Designing a minibinder for a Comamonadaceae aldolase

How does a small helical protein grip a surface where aromatic rings lie among charged side chains? The rings offer nonpolar area to cover, but the nearby arginines, lysine and glutamate are costly to take out of water unless they find partners. That is the problem posed by this site on the target, 2,4-dihydroxyhept-2-ene-1,7-dioic acid aldolase from Comamonadaceae.

Target sequence: MMRREGHVPTPEASRYLQRLCYHFTRKIRVDYDEHRGEAHFPWGLCVLRADSEALHFDCSAEDDASLARVQFAIDSHVELFSRKSPVAVSWQPVQTG

Starting binder, 63 residues: MTFKEILLIIIEELASELIWIIAEHNLIGDKSPKGSKKRKEAYRKYHFYLALYKFFMSILKNN

Folding the sequences together gives this model.
Amino acid sequence: MMRREGHVPTPEASRYLQRLCYHFTRKIRVDYDEHRGEAHFPWGLCVLRADSEALHFDCSAEDDASLARVQFAIDSHVELFSRKSPVAVSWQPVQTG
Amino acid sequence: MTFKEILLIIIEELASELIWIIAEHNLIGDKSPKGSKKRKEAYRKYHFYLALYKFFMSILKNN
Repeated sequence: MMRREGHVPTPEASRYLQRLCYHFTRKIRVDYDEHRGEAHFPWGLCVLRADSEALHFDCSAEDDASLARVQFAIDSHVELFSRKSPVAVSWQPVQTG
Repeated sequence: MTFKEILLIIIEELASELIWIIAEHNLIGDKSPKGSKKRKEAYRKYHFYLALYKFFMSILKNN
């Protein structure tokens, strides 16, 4: 099991969480509220958590390729939704389990 | 909702669809099987949405 944590520093973490999760529901199952989300990608899982300082991502998948697909979907949508005030996910090193 | 806001929503939806096509079909780089029927269909779908995206972007830039 491959895992990777990331975050976006923002005072609008809950707004971003809800926007991302709402958008993802068009393609995958997502269980979410204002503070936490679970996005069930075909390639893995992402748990989203919003606090007052950042939006946090905890991604997991069976292998590197699947994890990269989860990360790509997240990175691309974060970039898309922040076009006017660009932000990007800061990812920590991959963790093996 | 303004005309510009509607255009941005459409463009955002098209961009997201392109993201999903790439992620679902692994079109980044040369990792997808060459010549497969599914890969050809994915590239055709990708270019269709890309053409629509470019069309609406040109409208946004001209308004």

All structures and binding changes here are computational predictions, not observations. Each mutant is compared with the parent sequence, meaning the best design so far, and substitutions always refer to the binder.

1. Does H25I strengthen binding to the target? Result: No, binding is predicted to get weaker. H25, on the binder's first helix, only grazes the target's R69, and isoleucine makes no lasting contact. The backbone hydrogen bond from binder A23 to R69 also disappears, which may account for the decline. H25 stays.

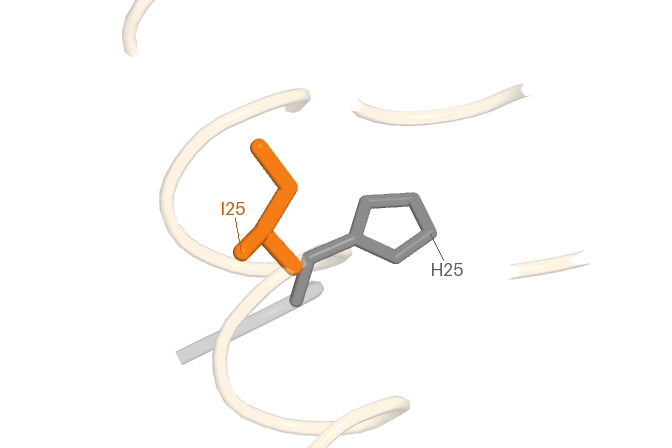
H25I, with the old side chain gray and the new one orange; target residues, blue in other close-ups, are too distant to be drawn. In every panel, a dashed line is a polar contact in that particular model; a bond that most other predictions lack is treated as absent in the text.

2. Is A23W a good idea or a bad idea for binding? Result: A bad idea; predicted binding drops. Alanine, on the first helix, lies against the target's W43 and F72. Tryptophan meets W43 and R69 but gives up F72 and the backbone hydrogen bond to R69. The binder shifts, gaining polar links to target R26 and R69 while losing contacts with I28, H77 and F81. The rigid double ring may be too bulky here, and it is not kept.

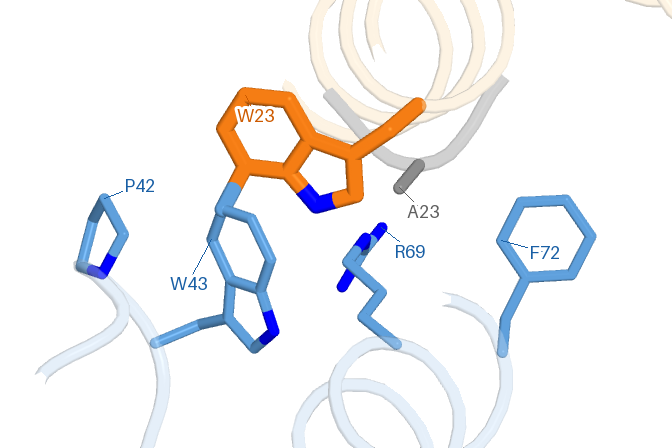
A23W with target P42, W43, R69 and F72.

3. What is the impact of W20V on binding strength? Result: Computed binding strength increases. The first helix's W20 reaches the target's F24, K27, I28, F41, W43 and H77, whereas valine retains only K27 and W43. The binder settles differently: its E12 gains a salt bridge to target R83 and its I19 reaches target A73, although hydrogen bonds to target H23 and R69 are lost. The new seating may be worth more than the large ring's contacts. This mutant becomes the parent sequence.

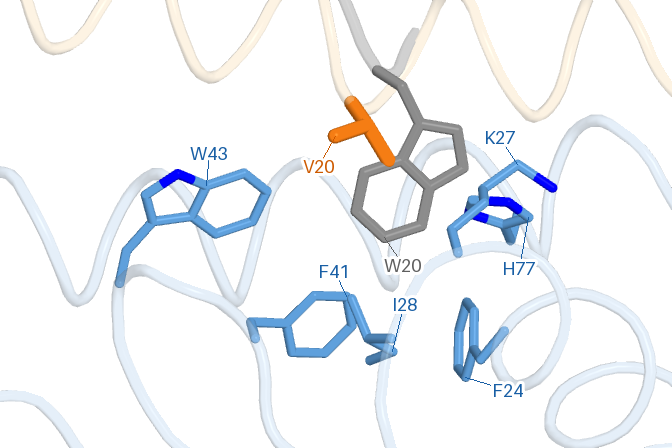
W20V with target F24, K27, I28, F41, W43 and H77.

4. Is V20Y deleterious to binding? Result: No, it is predicted to be neutral. Tyrosine keeps valine's partners and extends to the target's F41 and H77, while binder S16 regains its hydrogen bond to target H23. The contacts do not explain why these additions bring no benefit. The parent sequence keeps valine.

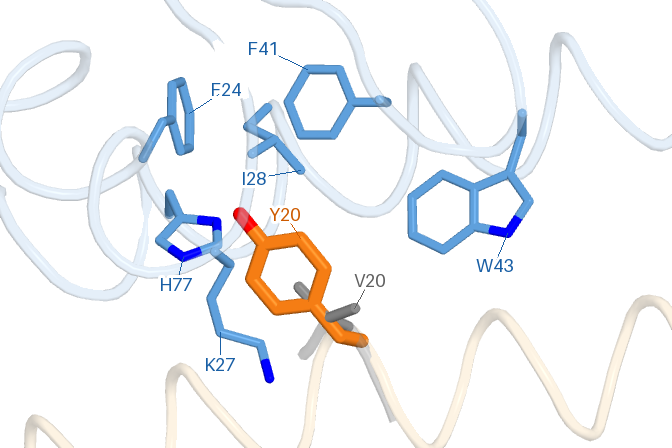
V20Y among target F24, K27, I28, F41, W43 and H77.

5. Would V20Y/A23L/L27Q be considered an affinity-maturing change? Result: Yes, modelled affinity improves. Along the first helix, Y20 adds contact with target H77, and L23 adds target A73 to alanine's partners W43, R69 and F72. Q27 keeps target R69 but lets go of W43 and A65. On the second helix, L50 reaches target F72 and K61 meets target E79, while binder E12 and A15 lose contacts.

Since V20Y alone is neutral, the gain probably needs at least one of the other substitutions. Leucine may fill nonpolar space that alanine leaves open, but its effect is not isolated. All three substitutions enter the parent sequence.

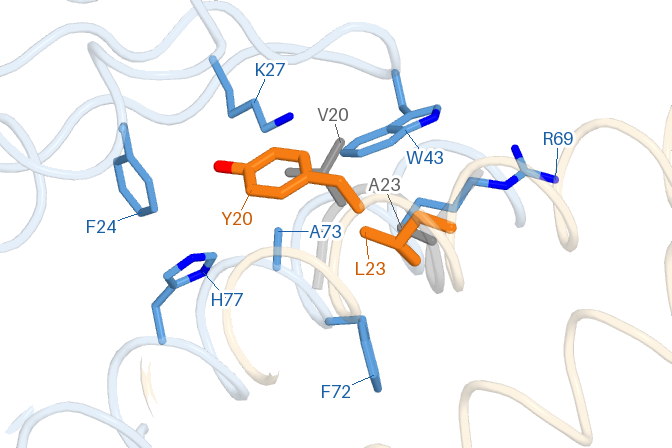
A23L and V20Y with target F24, K27, W43, R69, F72, A73 and H77.

6. Should we worry that M57L might wreck binding? Result: No, it is expected to leave binding about the same. On the second helix, both methionine and leucine rest against the target's E79 and L80, suggesting that either nonpolar chain can cover this patch. Contacts gained along the first helix bring no clear advantage, so M57 stays.

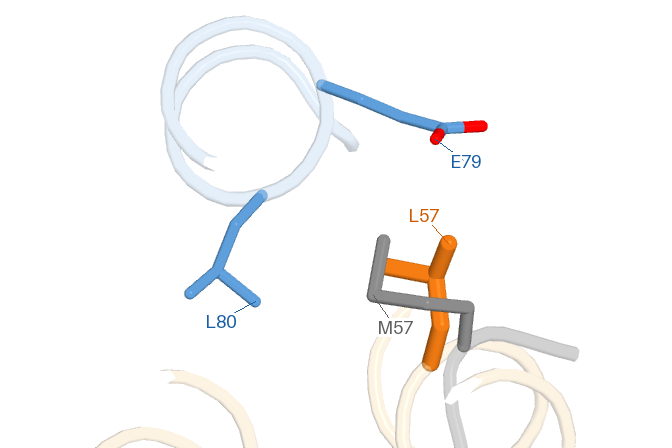
M57L beside target E79 and L80.

7. Does I19L strengthen binding to the target? Result: No, predicted binding gets far weaker. Both isomers sit on the first helix against the target's F72, S76 and H77. Binder Y53 loses its hydrogen bond to the backbone of target S76, while binder E12 gains a salt bridge to target R19. These exchanges hardly explain so large a drop; isoleucine's branch close to the backbone may fit this surface in a way that leucine cannot. I19 stays.

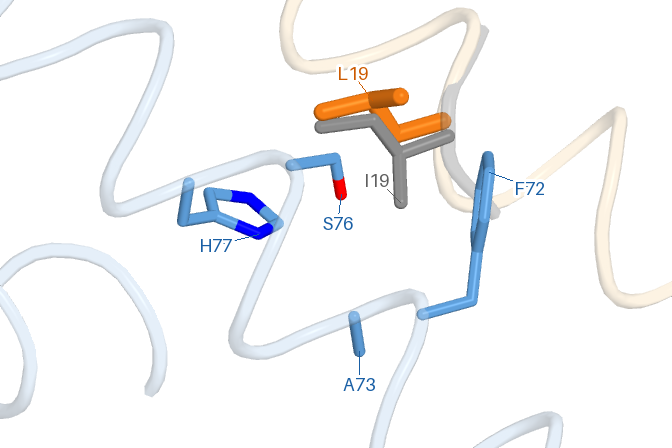
I19L with target F72, A73, S76 and H77.

8. Is I19T/L23V/L60D a good idea or a bad idea for binding? Result: A bad idea; computed binding drops steeply. T19 keeps isoleucine's partners but brings a hydroxyl near the target's F72, and the shorter V23 no longer reaches target A73. On the second helix, D60 stays against target R83 without leucine's backbone hydrogen bond. Salt bridges to target R83 and E79 break, though one forms to R19. Poorer nonpolar packing is a plausible cause, but no single substitution can be blamed, and none is kept.

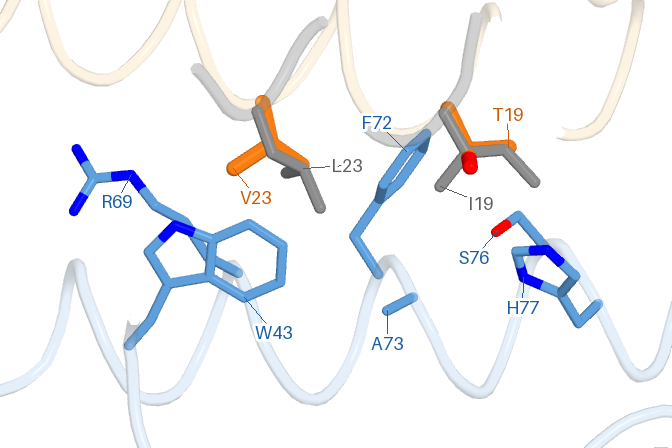
L23V and I19T with target W43, R69, F72, A73, S76 and H77.

9. What is the impact of L60E on binding strength? Result: Predicted binding strength decreases. Glutamate forms a salt bridge with the target's R83, but the backbone hydrogen bond to that residue is lost, and binder K61 no longer lies as snugly against target E79. An ion pair must repay the cost of stripping water from its charges, and this one may not. L60 stays.

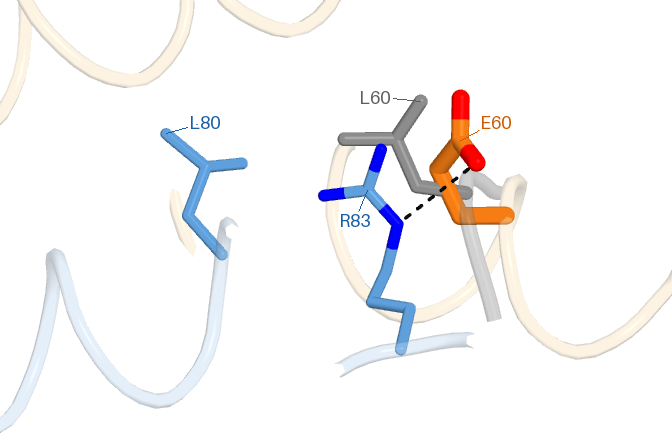
L60E beside target L80 and R83.

10. Is Y20D deleterious to binding? Result: Yes, it is predicted to be deleterious. Aspartate makes a salt bridge with the target's K27 but abandons W43 and H77, which tyrosine touches. Pairing the lysine apparently cannot make up for leaving those rings uncovered. Y20 stays.

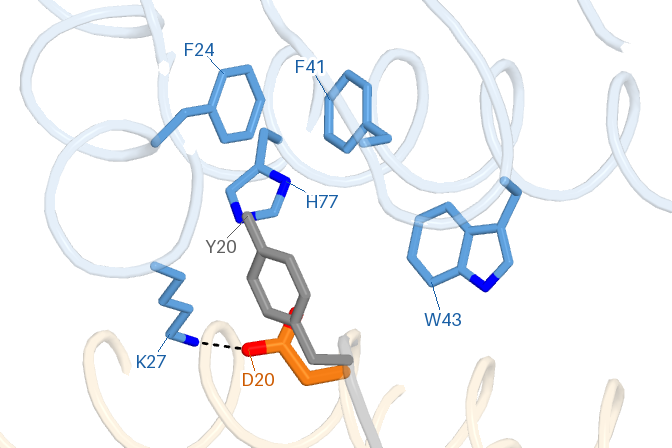
Y20D with target F24, K27, F41, W43 and H77.

11. Would E13W be considered an affinity-maturing change? Result: No, modelled affinity stays flat. The first helix's E13 forms a salt bridge with the target's R26, which tryptophan merely brushes. Binder E17 now pairs with R26, perhaps compensating, while binder S16 loses its hydrogen bond to target H23. The parent sequence keeps E13.

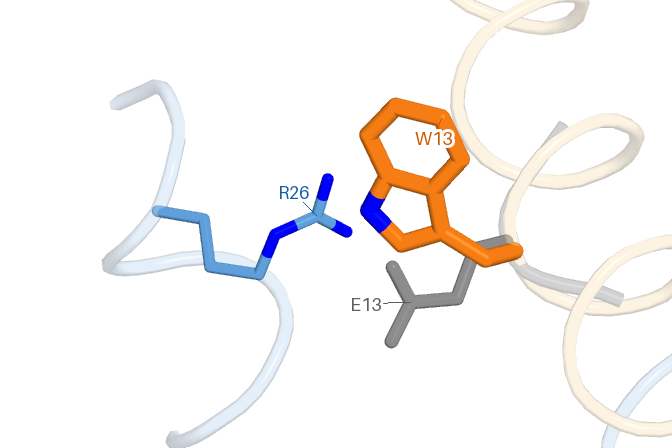
E13W beside target R26.

12. Should we worry that Y20Q might wreck binding? Result: Yes, binding is predicted to worsen. Glutamine hydrogen-bonds to the target's K27 but lacks tyrosine's packing against K27, W43 and H77. Since a neutral polar group loses ground as aspartate does, the likely shared problem is missing nonpolar contact; even valine reaches W43. Y20 stays.

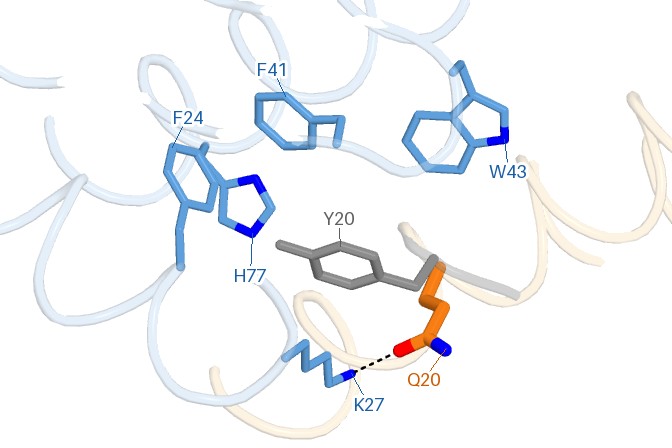
Y20Q among target F24, K27, F41, W43 and H77.

13. Does S16Y strengthen binding to the target? Result: Yes, it is predicted to strengthen binding. Serine, on the first helix, offers a hydrogen bond to the target's H23. Tyrosine instead spreads across target H23, H77 and L80, and that broader cover probably outweighs the lost bond. Binder A15 replaces E12 against target L80, binder Q27 reaches target W43, and binder Y53 hydrogen-bonds to target E79. S16Y joins the parent sequence.

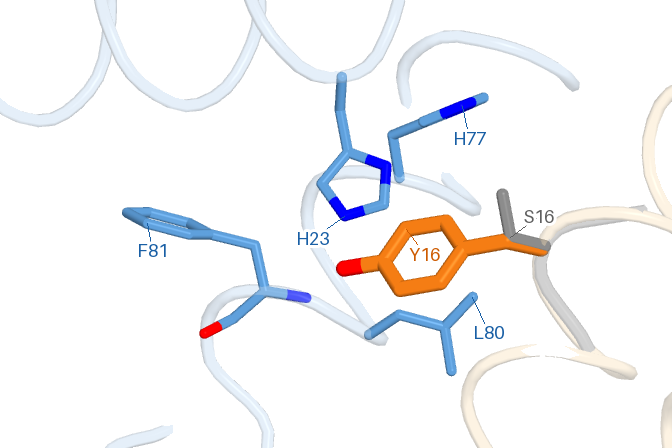
S16Y with target H23, H77, L80 and F81.

14. Is Q27Y a good idea or a bad idea for binding? Result: Neither, really; computed binding holds steady. Tyrosine lies against the target's W43 and R69, as glutamine does, while binder Y20 loses touch with W43. The added ring finds no new partner, and Q27 stays.

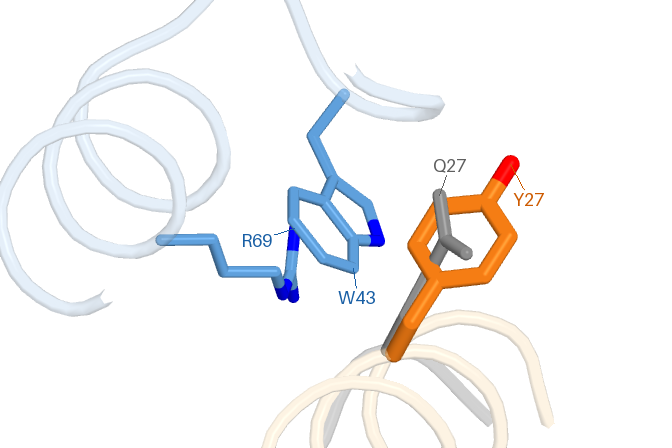
Q27Y beside target W43 and R69.

15. What is the impact of Q27E on binding strength? Result: Predicted binding strength is essentially unaffected. Glutamate keeps contact with the target's W43 and R69 and adds a hydrogen bond to W43, but forms no salt bridge with the arginine. The new bond may only offset the cost of partly burying a charge. Q27 is retained.

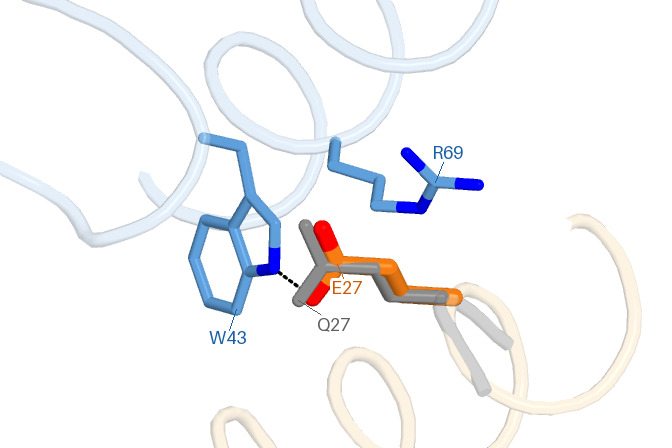
Q27E beside target W43 and R69.

16. Is Y20W/Q27Y/K61N deleterious to binding? Result: No, it is modelled as neutral. W20 adds the target's F24 and I28 to tyrosine's partners, and Y27 keeps target W43 and R69. On the second helix, N61 gives up lysine's salt bridge and close contact with target E79, and binder Y53 loses its hydrogen bond to the same residue. Gains and losses may cancel, or each may be small. The parent sequence is unchanged.

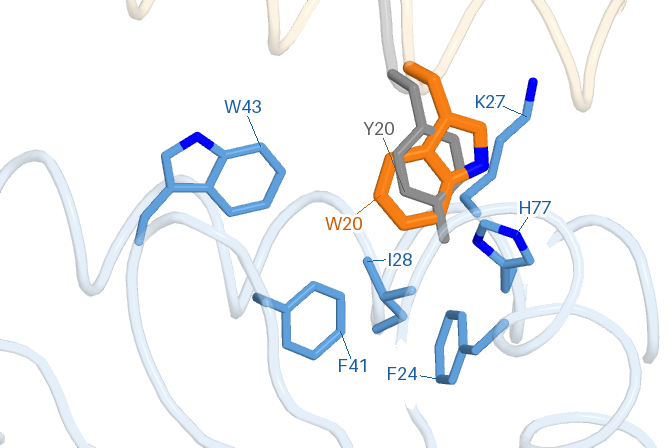
Y20W with target F24, K27, I28, F41, W43 and H77.

17. Would E12D be considered an affinity-maturing change? Result: No, predicted affinity stays flat. The shorter acid on the first helix preserves the salt bridge to the target's R83, suggesting that either length serves. New contacts from binder E17 to target K27 and from binder Y53 to target L80 make no clear difference. E12 stays.

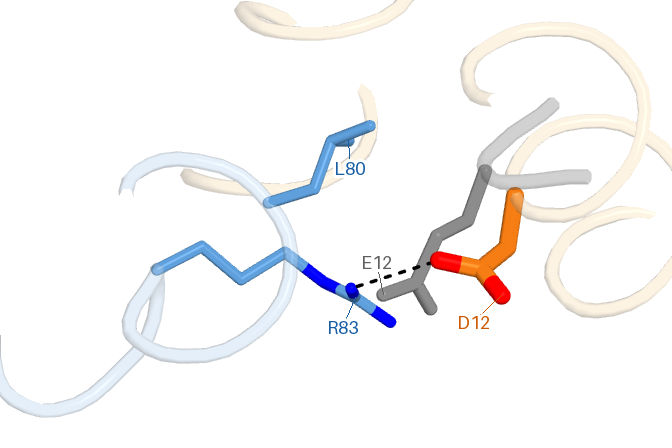
E12D beside target L80 and R83.

18. Should we worry that E12K/Y20R/L23M might wreck binding? Result: Yes, binding is predicted to worsen greatly. The binder adopts a different pose. K12 loses the salt bridge to target R83, R20 loses target K27, F41, W43 and H77, and neither finds a stable replacement. M23 lies against target D64 and A65, away from leucine's partners. Repulsion between the new positive charges and the target's R83 and K27 is plausible, though the substitutions are not tested separately. None is kept.

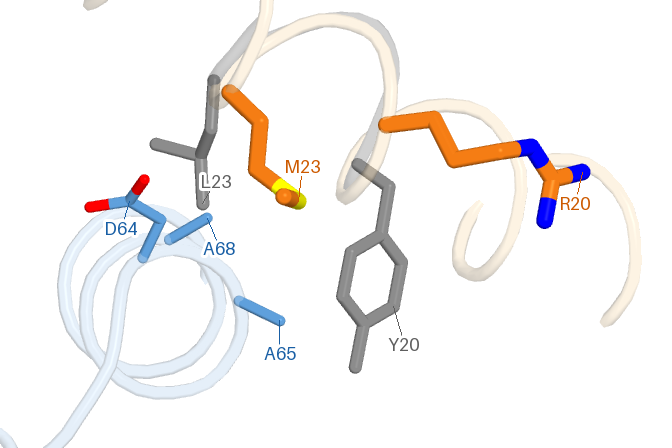
L23M and Y20R, with the old binder laid onto the new pose, near target D64, A65 and A68.

The best design overall is mutant 13, which differs from the start by S16Y/W20Y/A23L/L27Q. It is predicted to bind far better than the starting binder, and its interface is modelled with confidence.

Final sequence: MTFKEILLIIIEELAYELIYIILEHNQIGDKSPKGSKKRKEAYRKYHFYLALYKFFMSILKNN

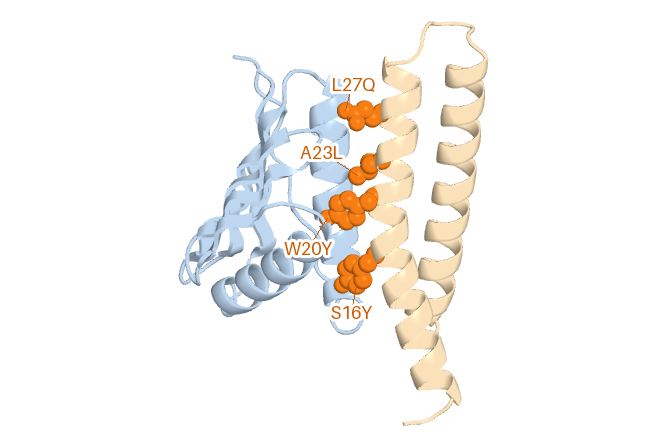
The whole final complex, with the target pale blue, the binder pale orange and the side chains that differ from the start shown as orange spheres.

What does this target want from a binder? The predictions favor a closely fitted nonpolar and aromatic face on the first helix. Binder I19 covers target F72, A73, S76 and H77, and binder Y16 covers target H23, H77 and L80. Position 20 favors a side chain with nonpolar surface that reaches target W43, with valine and tyrosine doing about equally well. Leucine at 23, adopted as part of a combination, lies against target W43, R69, F72 and A73.

Around this core, binder E12, E13, E17 and D30 pair with target R83, R26, K27 and R69, respectively. The second helix sets L50 against target F72, and Y53, M57, L60 and K61 along target E79, L80 and R83. The predictions tolerate either acid at 12, tryptophan at 13, glutamine, glutamate or tyrosine at 27, and leucine at 57. They disfavor leucine at 19, aspartate or glutamine at 20, tryptophan at 23, isoleucine at 25, glutamate at 60, and the combinations I19T/L23V/L60D and E12K/Y20R/L23M. Above all, they favor preserving the nonpolar fit over trading it for another salt bridge or hydrogen bond.